# Side-chain replacements in an antibody Fv against a bacterial endonuclease

Target, a bacterial endonuclease: MFYVYVLESTQFNKRYIGLSSTPNKRLAEHNQGKTKSTKAFRPWELVYQEVFQDRATARQREKYFKSGAGREYLNKILNDND

Starting Fv, with heavy (H:) and light (L:) chains each numbered sequentially: VH: EVQLVQSGAEVKKPGASVKVSCKASGYNIRKYRVYWVRQAPGQGLEWIGEIQAIIDLLNFNEKFKSRATLTVDTSTSTAYLELSSLRSEDTAVYYCARHYALTYWGQGTLVTVSS VL: DIQMTQSPSSLSASVGDRVTITCKASQNVYGVLAWFQQKPGKAPKGLIYSANNLQSGVPSRFSGSGSGTDFTLTISSLQPEDFATYYCQQSNSLPYTFGQGTKVEIK

All structures and outcomes here are predictions from a structural model, and none has been verified by experiment.

## Step 1: H:K31F

H:K31, in CDR-H1, formed a salt bridge with target E8 and rested against V47. The H:K31F variant was predicted to bind worse, so the starting design remained the template. The model found no reliable pose, leaving the new contacts unknown. Phenylalanine cannot pair with a carboxylate, and the missing salt bridge was a plausible cause.

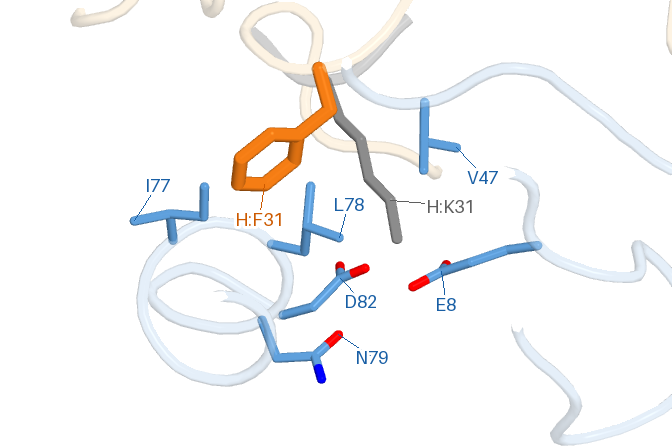
H:K31F near target E8, V47 and L78, with the old side chain gray, the new one orange and target residues blue. In every panel, a dashed line is a polar contact in that particular model; only those that persist from model to model count as bonds in the text.

## Step 2: L:S50Q

L:S50, in CDR-L2, lay against target A28 and shared a backbone hydrogen bond with Q32. Judged against the template, the modelled hold of L:S50Q was looser, and the replacement was dropped. Again the pose was too uncertain to read. So close to the target helix, there may have been no room for glutamine.

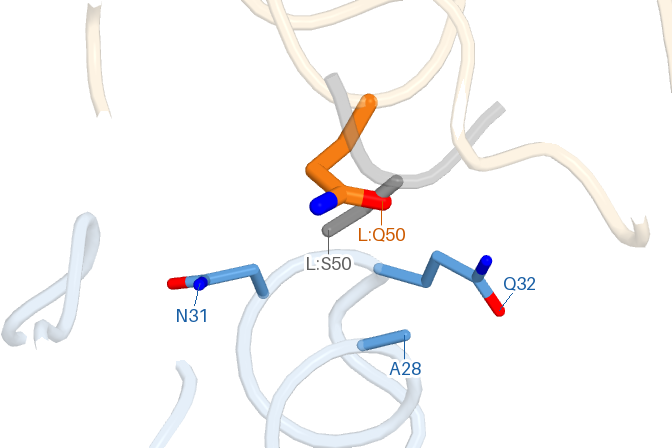
L:S50Q with target A28, N31 and Q32.

## Step 3: H:N28D

H:N28, in CDR-H1, had no persistent contact with the target. With H:N28D made, binding would probably have been unchanged, and the template stood. The aspartate found no partner either, although H:K31 picked up target L78. The added charge presumably sat too far out to matter.

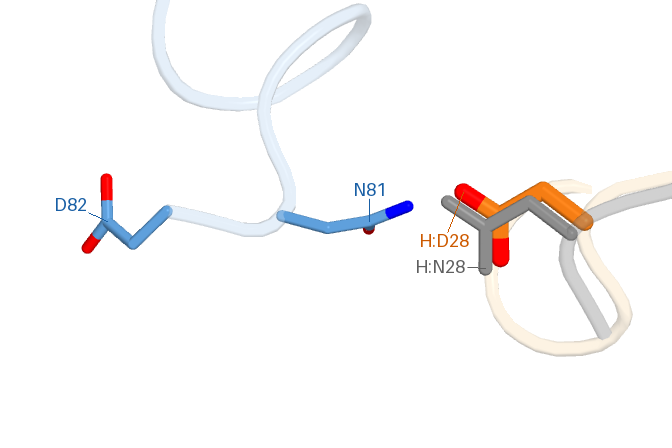
H:N28D with target N81 and D82.

## Step 4: L:N92H

L:N92, in CDR-L3, only grazed target N24 and K25. Swapped into the template, L:N92H did not alter predicted binding and was not kept. Histidine brushed the same residues just as lightly, suggesting a tolerant position at the rim.

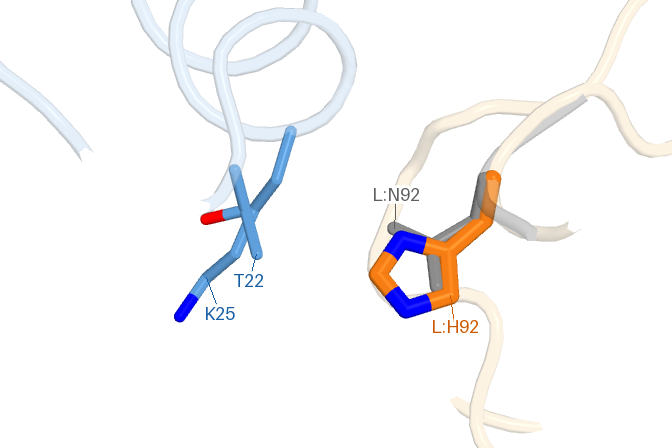
L:N92H with target T22 and K25.

## Step 5: H:L102V

H:L102, in CDR-H3, touched target T10 and E45, with a backbone hydrogen bond to the latter. When H:L102V was introduced, computed binding held steady, and leucine stayed. Valine kept T10 but let go of E45, while H:K31 gained L78 and L:S50 moved from A28 to N31. Either these changes balanced, or the leucine's contact with E45 contributed little.

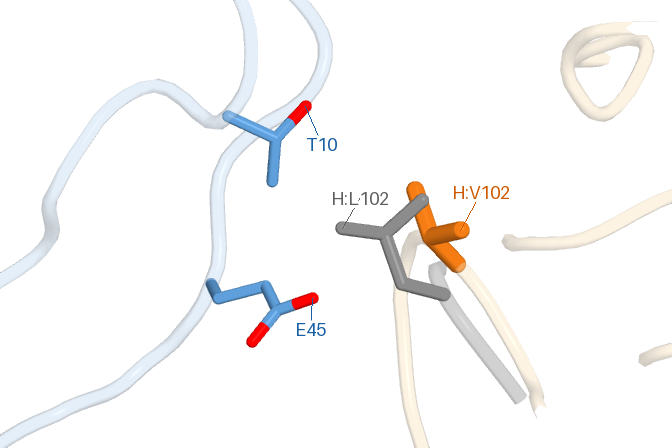
H:L102V with target T10 and E45.

## Step 6: L:G31T

L:G31, in CDR-L1, barely reached target A28 and Q32. As for L:G31T, predicted binding stayed where it was, and so did the template. The threonine and L:N52 both settled against Q32, but L:S50 lost its hydrogen bond to that residue. The new packing may simply have paid for the lost bond.

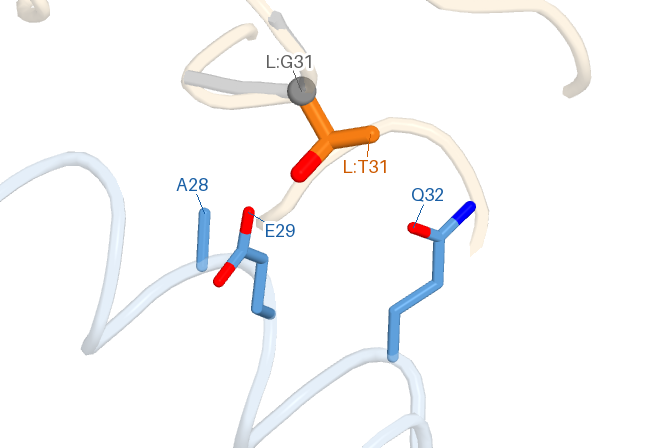
L:G31T with target A28, E29 and Q32.

## Step 7: H:Y100S

H:Y100, in CDR-H3, leaned on L27 in the target helix. The H:Y100S variant was predicted to bind better and became the template. Serine instead lay against E45, on a target strand, and hydrogen-bonded to it. A small hydroxyl side chain beside this glutamate was apparently worth more than the ring's hydrophobic contact.

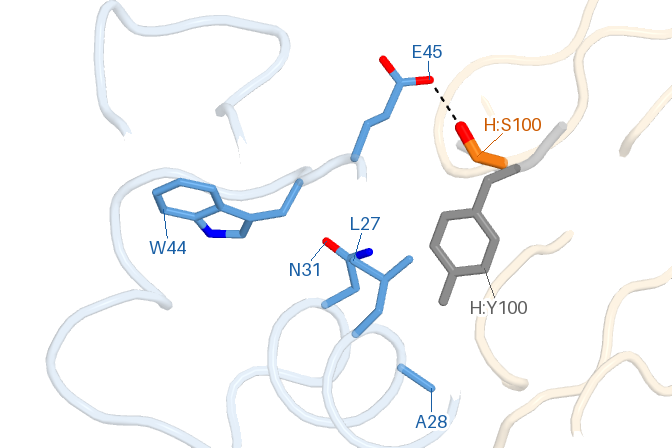
H:Y100S with target L27, W44 and E45.

## Step 8: H:A101S

The adjacent H:A101 sat against P43 in a target loop. Compared with the new template, the modelled hold of H:A101S was neither firmer nor looser, and alanine was retained. Serine exchanged the proline contact for a hydrogen bond to the backbone of target W44, seemingly an even trade between small, neutral residues.

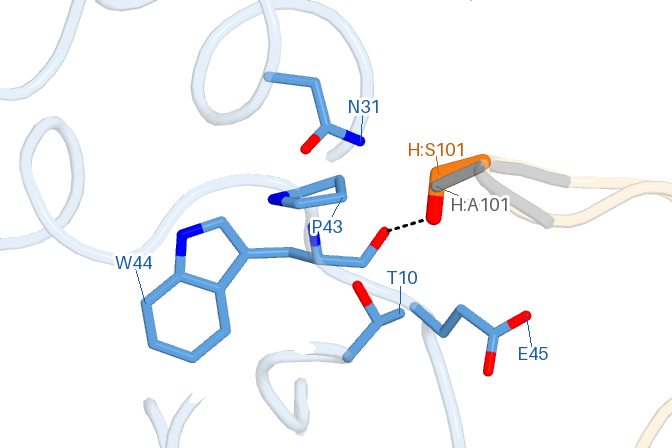
H:A101S with target P43, W44 and E45.

## Step 9: H:A101D

The same alanine, still against target P43, was next changed to aspartate. With H:A101D, binding would probably have been compromised, and the replacement was discarded. The aspartate made no lasting contact, and H:L102 came away from target T10 and E45. Since serine had been tolerated, the likely trouble was the negative charge near E45, or the extra bulk, rather than polarity itself.

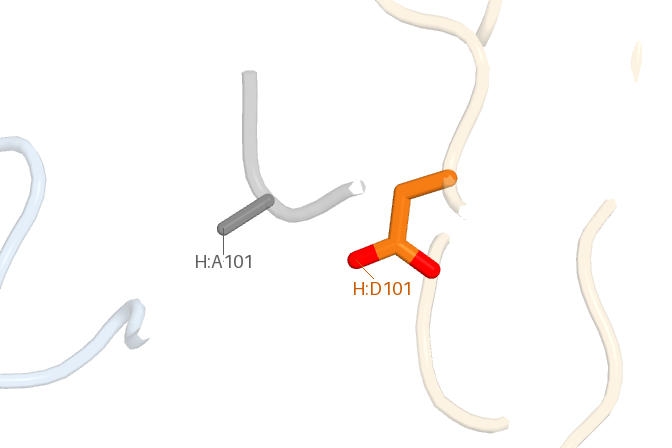
H:A101D, with the old binder laid onto the new pose and no target residue close enough to be drawn.

## Step 10: L:N53V

L:N53, in CDR-L2, hydrogen-bonded to the backbone of target N31. Placed in the template, L:N53V greatly boosted predicted binding and was carried forward alongside H:Y100S. Valine packed against target Q32, while the framework residue L:Y49 lost touch with P43. An exposed hydrogen bond often earns little because water competes for it, so covering the aliphatic part of Q32 may have been more useful. Even so, the contacts did not fully explain so large a gain.

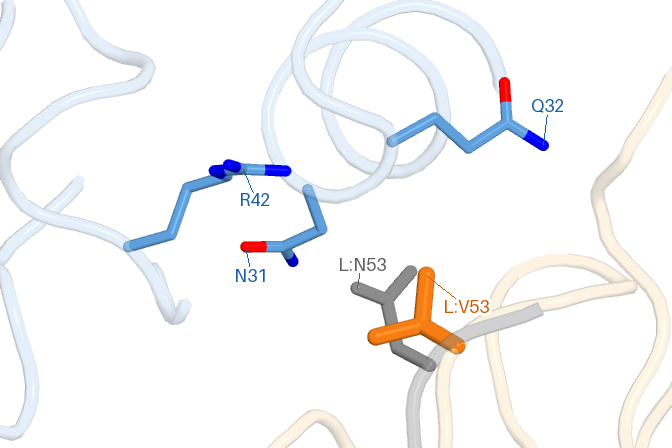
L:N53V with target N31, Q32 and R42.

## Step 11: L:N52L

The neighbouring L:N52 made only glancing contact with target Q32. When L:N52L was introduced, computed binding declined, and the template was left alone. Leucine took up Q32 while L:V53 lost it. CDR-H3 also rearranged: H:S100 packed against E45, H:A101 moved from P43 to L27, and H:L102 from T10 to P43. The leucine probably competed with the valine for the same small surface.

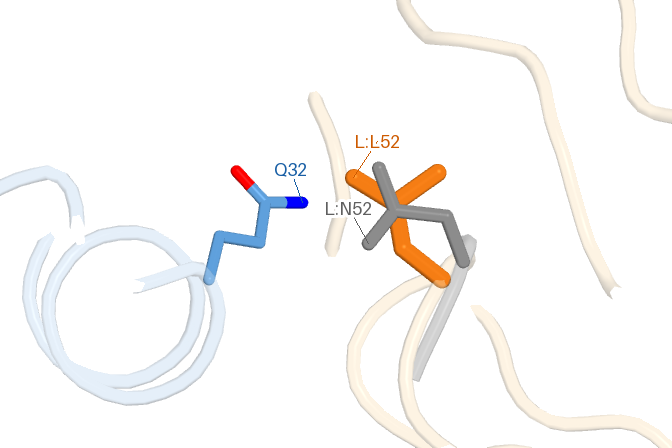
L:N52L with target Q32.

## Step 12: H:Y27F

H:Y27, in CDR-H1, made no regular contact with the target. For H:Y27F, expected binding remained about the same, and tyrosine stayed. Phenylalanine was equally uninvolved, so the hydroxyl seemed dispensable. The contacts of H:A101 with target P43 and of H:L102 with T10 lapsed at no evident cost, suggesting that they were minor.

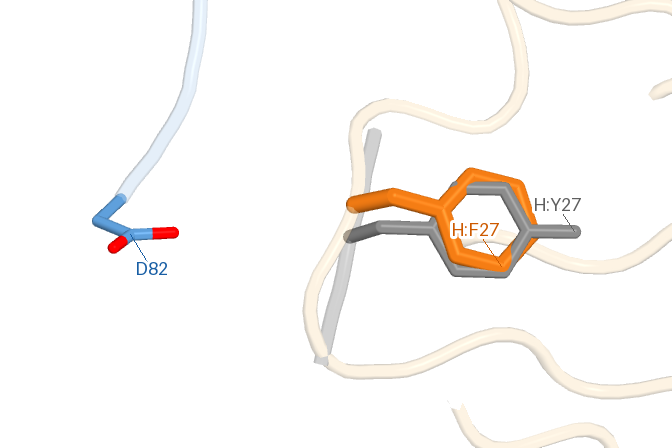
H:Y27F with target D82.

## Step 13: H:R98K

H:R98, at the base of CDR-H3, formed a salt bridge with target E45. The H:R98K variant was predicted to bind worse and was set aside. Lysine scarcely reached E45, and although H:S100 packed against that glutamate, H:L102 lost both it and T10, and H:A101 lost P43. Positive charge alone was apparently insufficient, and the pairing probably needed arginine's reach and broad guanidinium group.

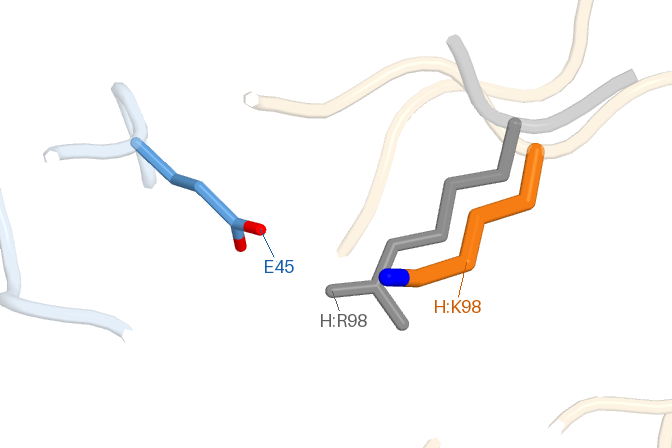
H:R98K with target E45.

## Step 14: H:Q52W

H:Q52, in CDR-H2, hydrogen-bonded to the backbone of target V47. Judged against the template, the modelled hold of H:Q52W was firmer, and the replacement was adopted. Tryptophan lay along the target strand, across L46, V47, Y48 and Q49. H:S100 now packed against E45 and moved its hydrogen bond from there to the L46 backbone, while the P43 and T10 contacts of CDR-H3 lapsed. The broad indole ring probably buried enough of this largely hydrophobic stretch to outweigh the glutamine's bond.

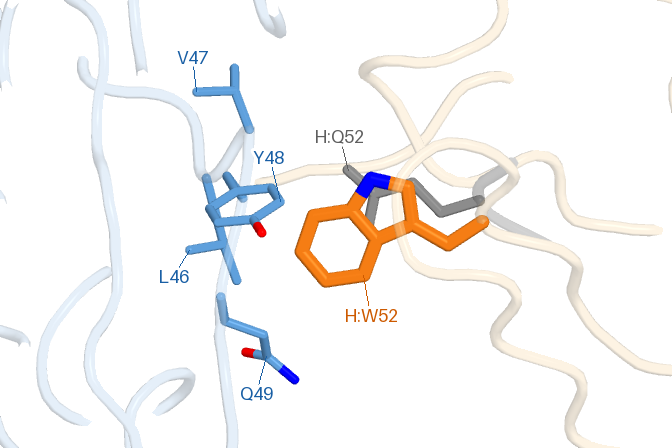
H:Q52W with target L46, V47, Y48 and Q49.

## Step 15: L:V32F

L:V32, in CDR-L1, had begun against target A28 but by now rested on N24. Swapped into the template, L:V32F severely impaired predicted binding and was rejected. The ring landed on A28 and the whole pose shifted. L:Y30 left target K25, and the hydrogen bonds from H:R30 to the I77 backbone and from H:S100 to the L46 backbone were lost. Phenylalanine was probably too large for the space against the helix and levered both chains out of position.

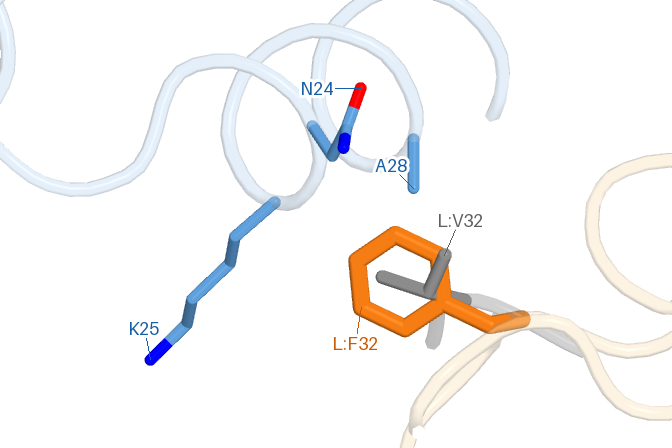
L:V32F with target N24, K25 and A28.

## The final design

The best design combined H:Y100S, L:N53V and H:Q52W. It was predicted to bind far better than the starting Fv, and its interface was modelled with confidence.

Final sequence: VH: EVQLVQSGAEVKKPGASVKVSCKASGYNIRKYRVYWVRQAPGQGLEWIGEIWAIIDLLNFNEKFKSRATLTVDTSTSTAYLELSSLRSEDTAVYYCARHSALTYWGQGTLVTVSS VL: DIQMTQSPSSLSASVGDRVTITCKASQNVYGVLAWFQQKPGKAPKGLIYSANVLQSGVPSRFSGSGSGTDFTLTISSLQPEDFATYYCQQSNSLPYTFGQGTKVEIK

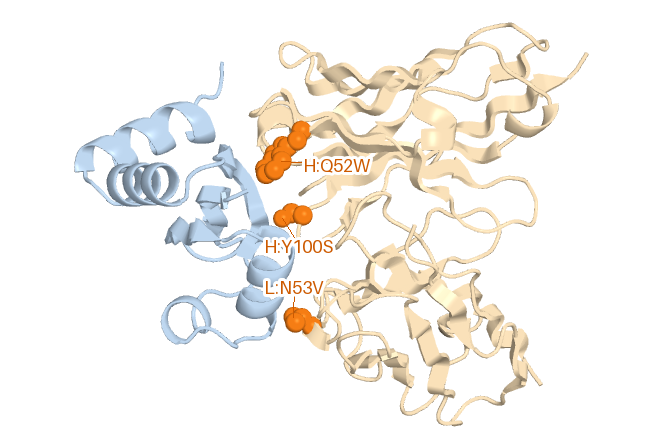
The whole final complex, with the target pale blue, the binder pale orange and the side chains that differ from the start as orange spheres.

## What this target wants from a binder

On the target's strands, the predictions favored basic partners for the glutamates: lysine at H:31 for E8, and arginine rather than lysine at H:98 for E45. Around E45 they favored small, neutral residues, with serine at H:100 and alanine or serine at H:101. The stretch from L46 to Q49 suited a large aromatic at H:52. H:Y32 on E45 and V47, and H:I54 and H:I55 around Y48, completed this face, though they were never varied.

Against the helix carrying N24 to Q32, the predictions favored compact side chains: valine at L:32, serine at L:50, and valine at L:53 to cover Q32. H:27, H:28, H:102, L:31 and L:92 each tolerated the replacement tried without benefiting from it.

The changes to avoid, by these predictions, were breaking either salt bridge, placing an acid at H:101, adding bulk at L:32 or L:50, and setting a competing leucine at L:52. Trading a hydrogen bond for packing was favored at L:53 and H:52, but new packing brought no predicted gain where it displaced a neighbour's hold on Q32.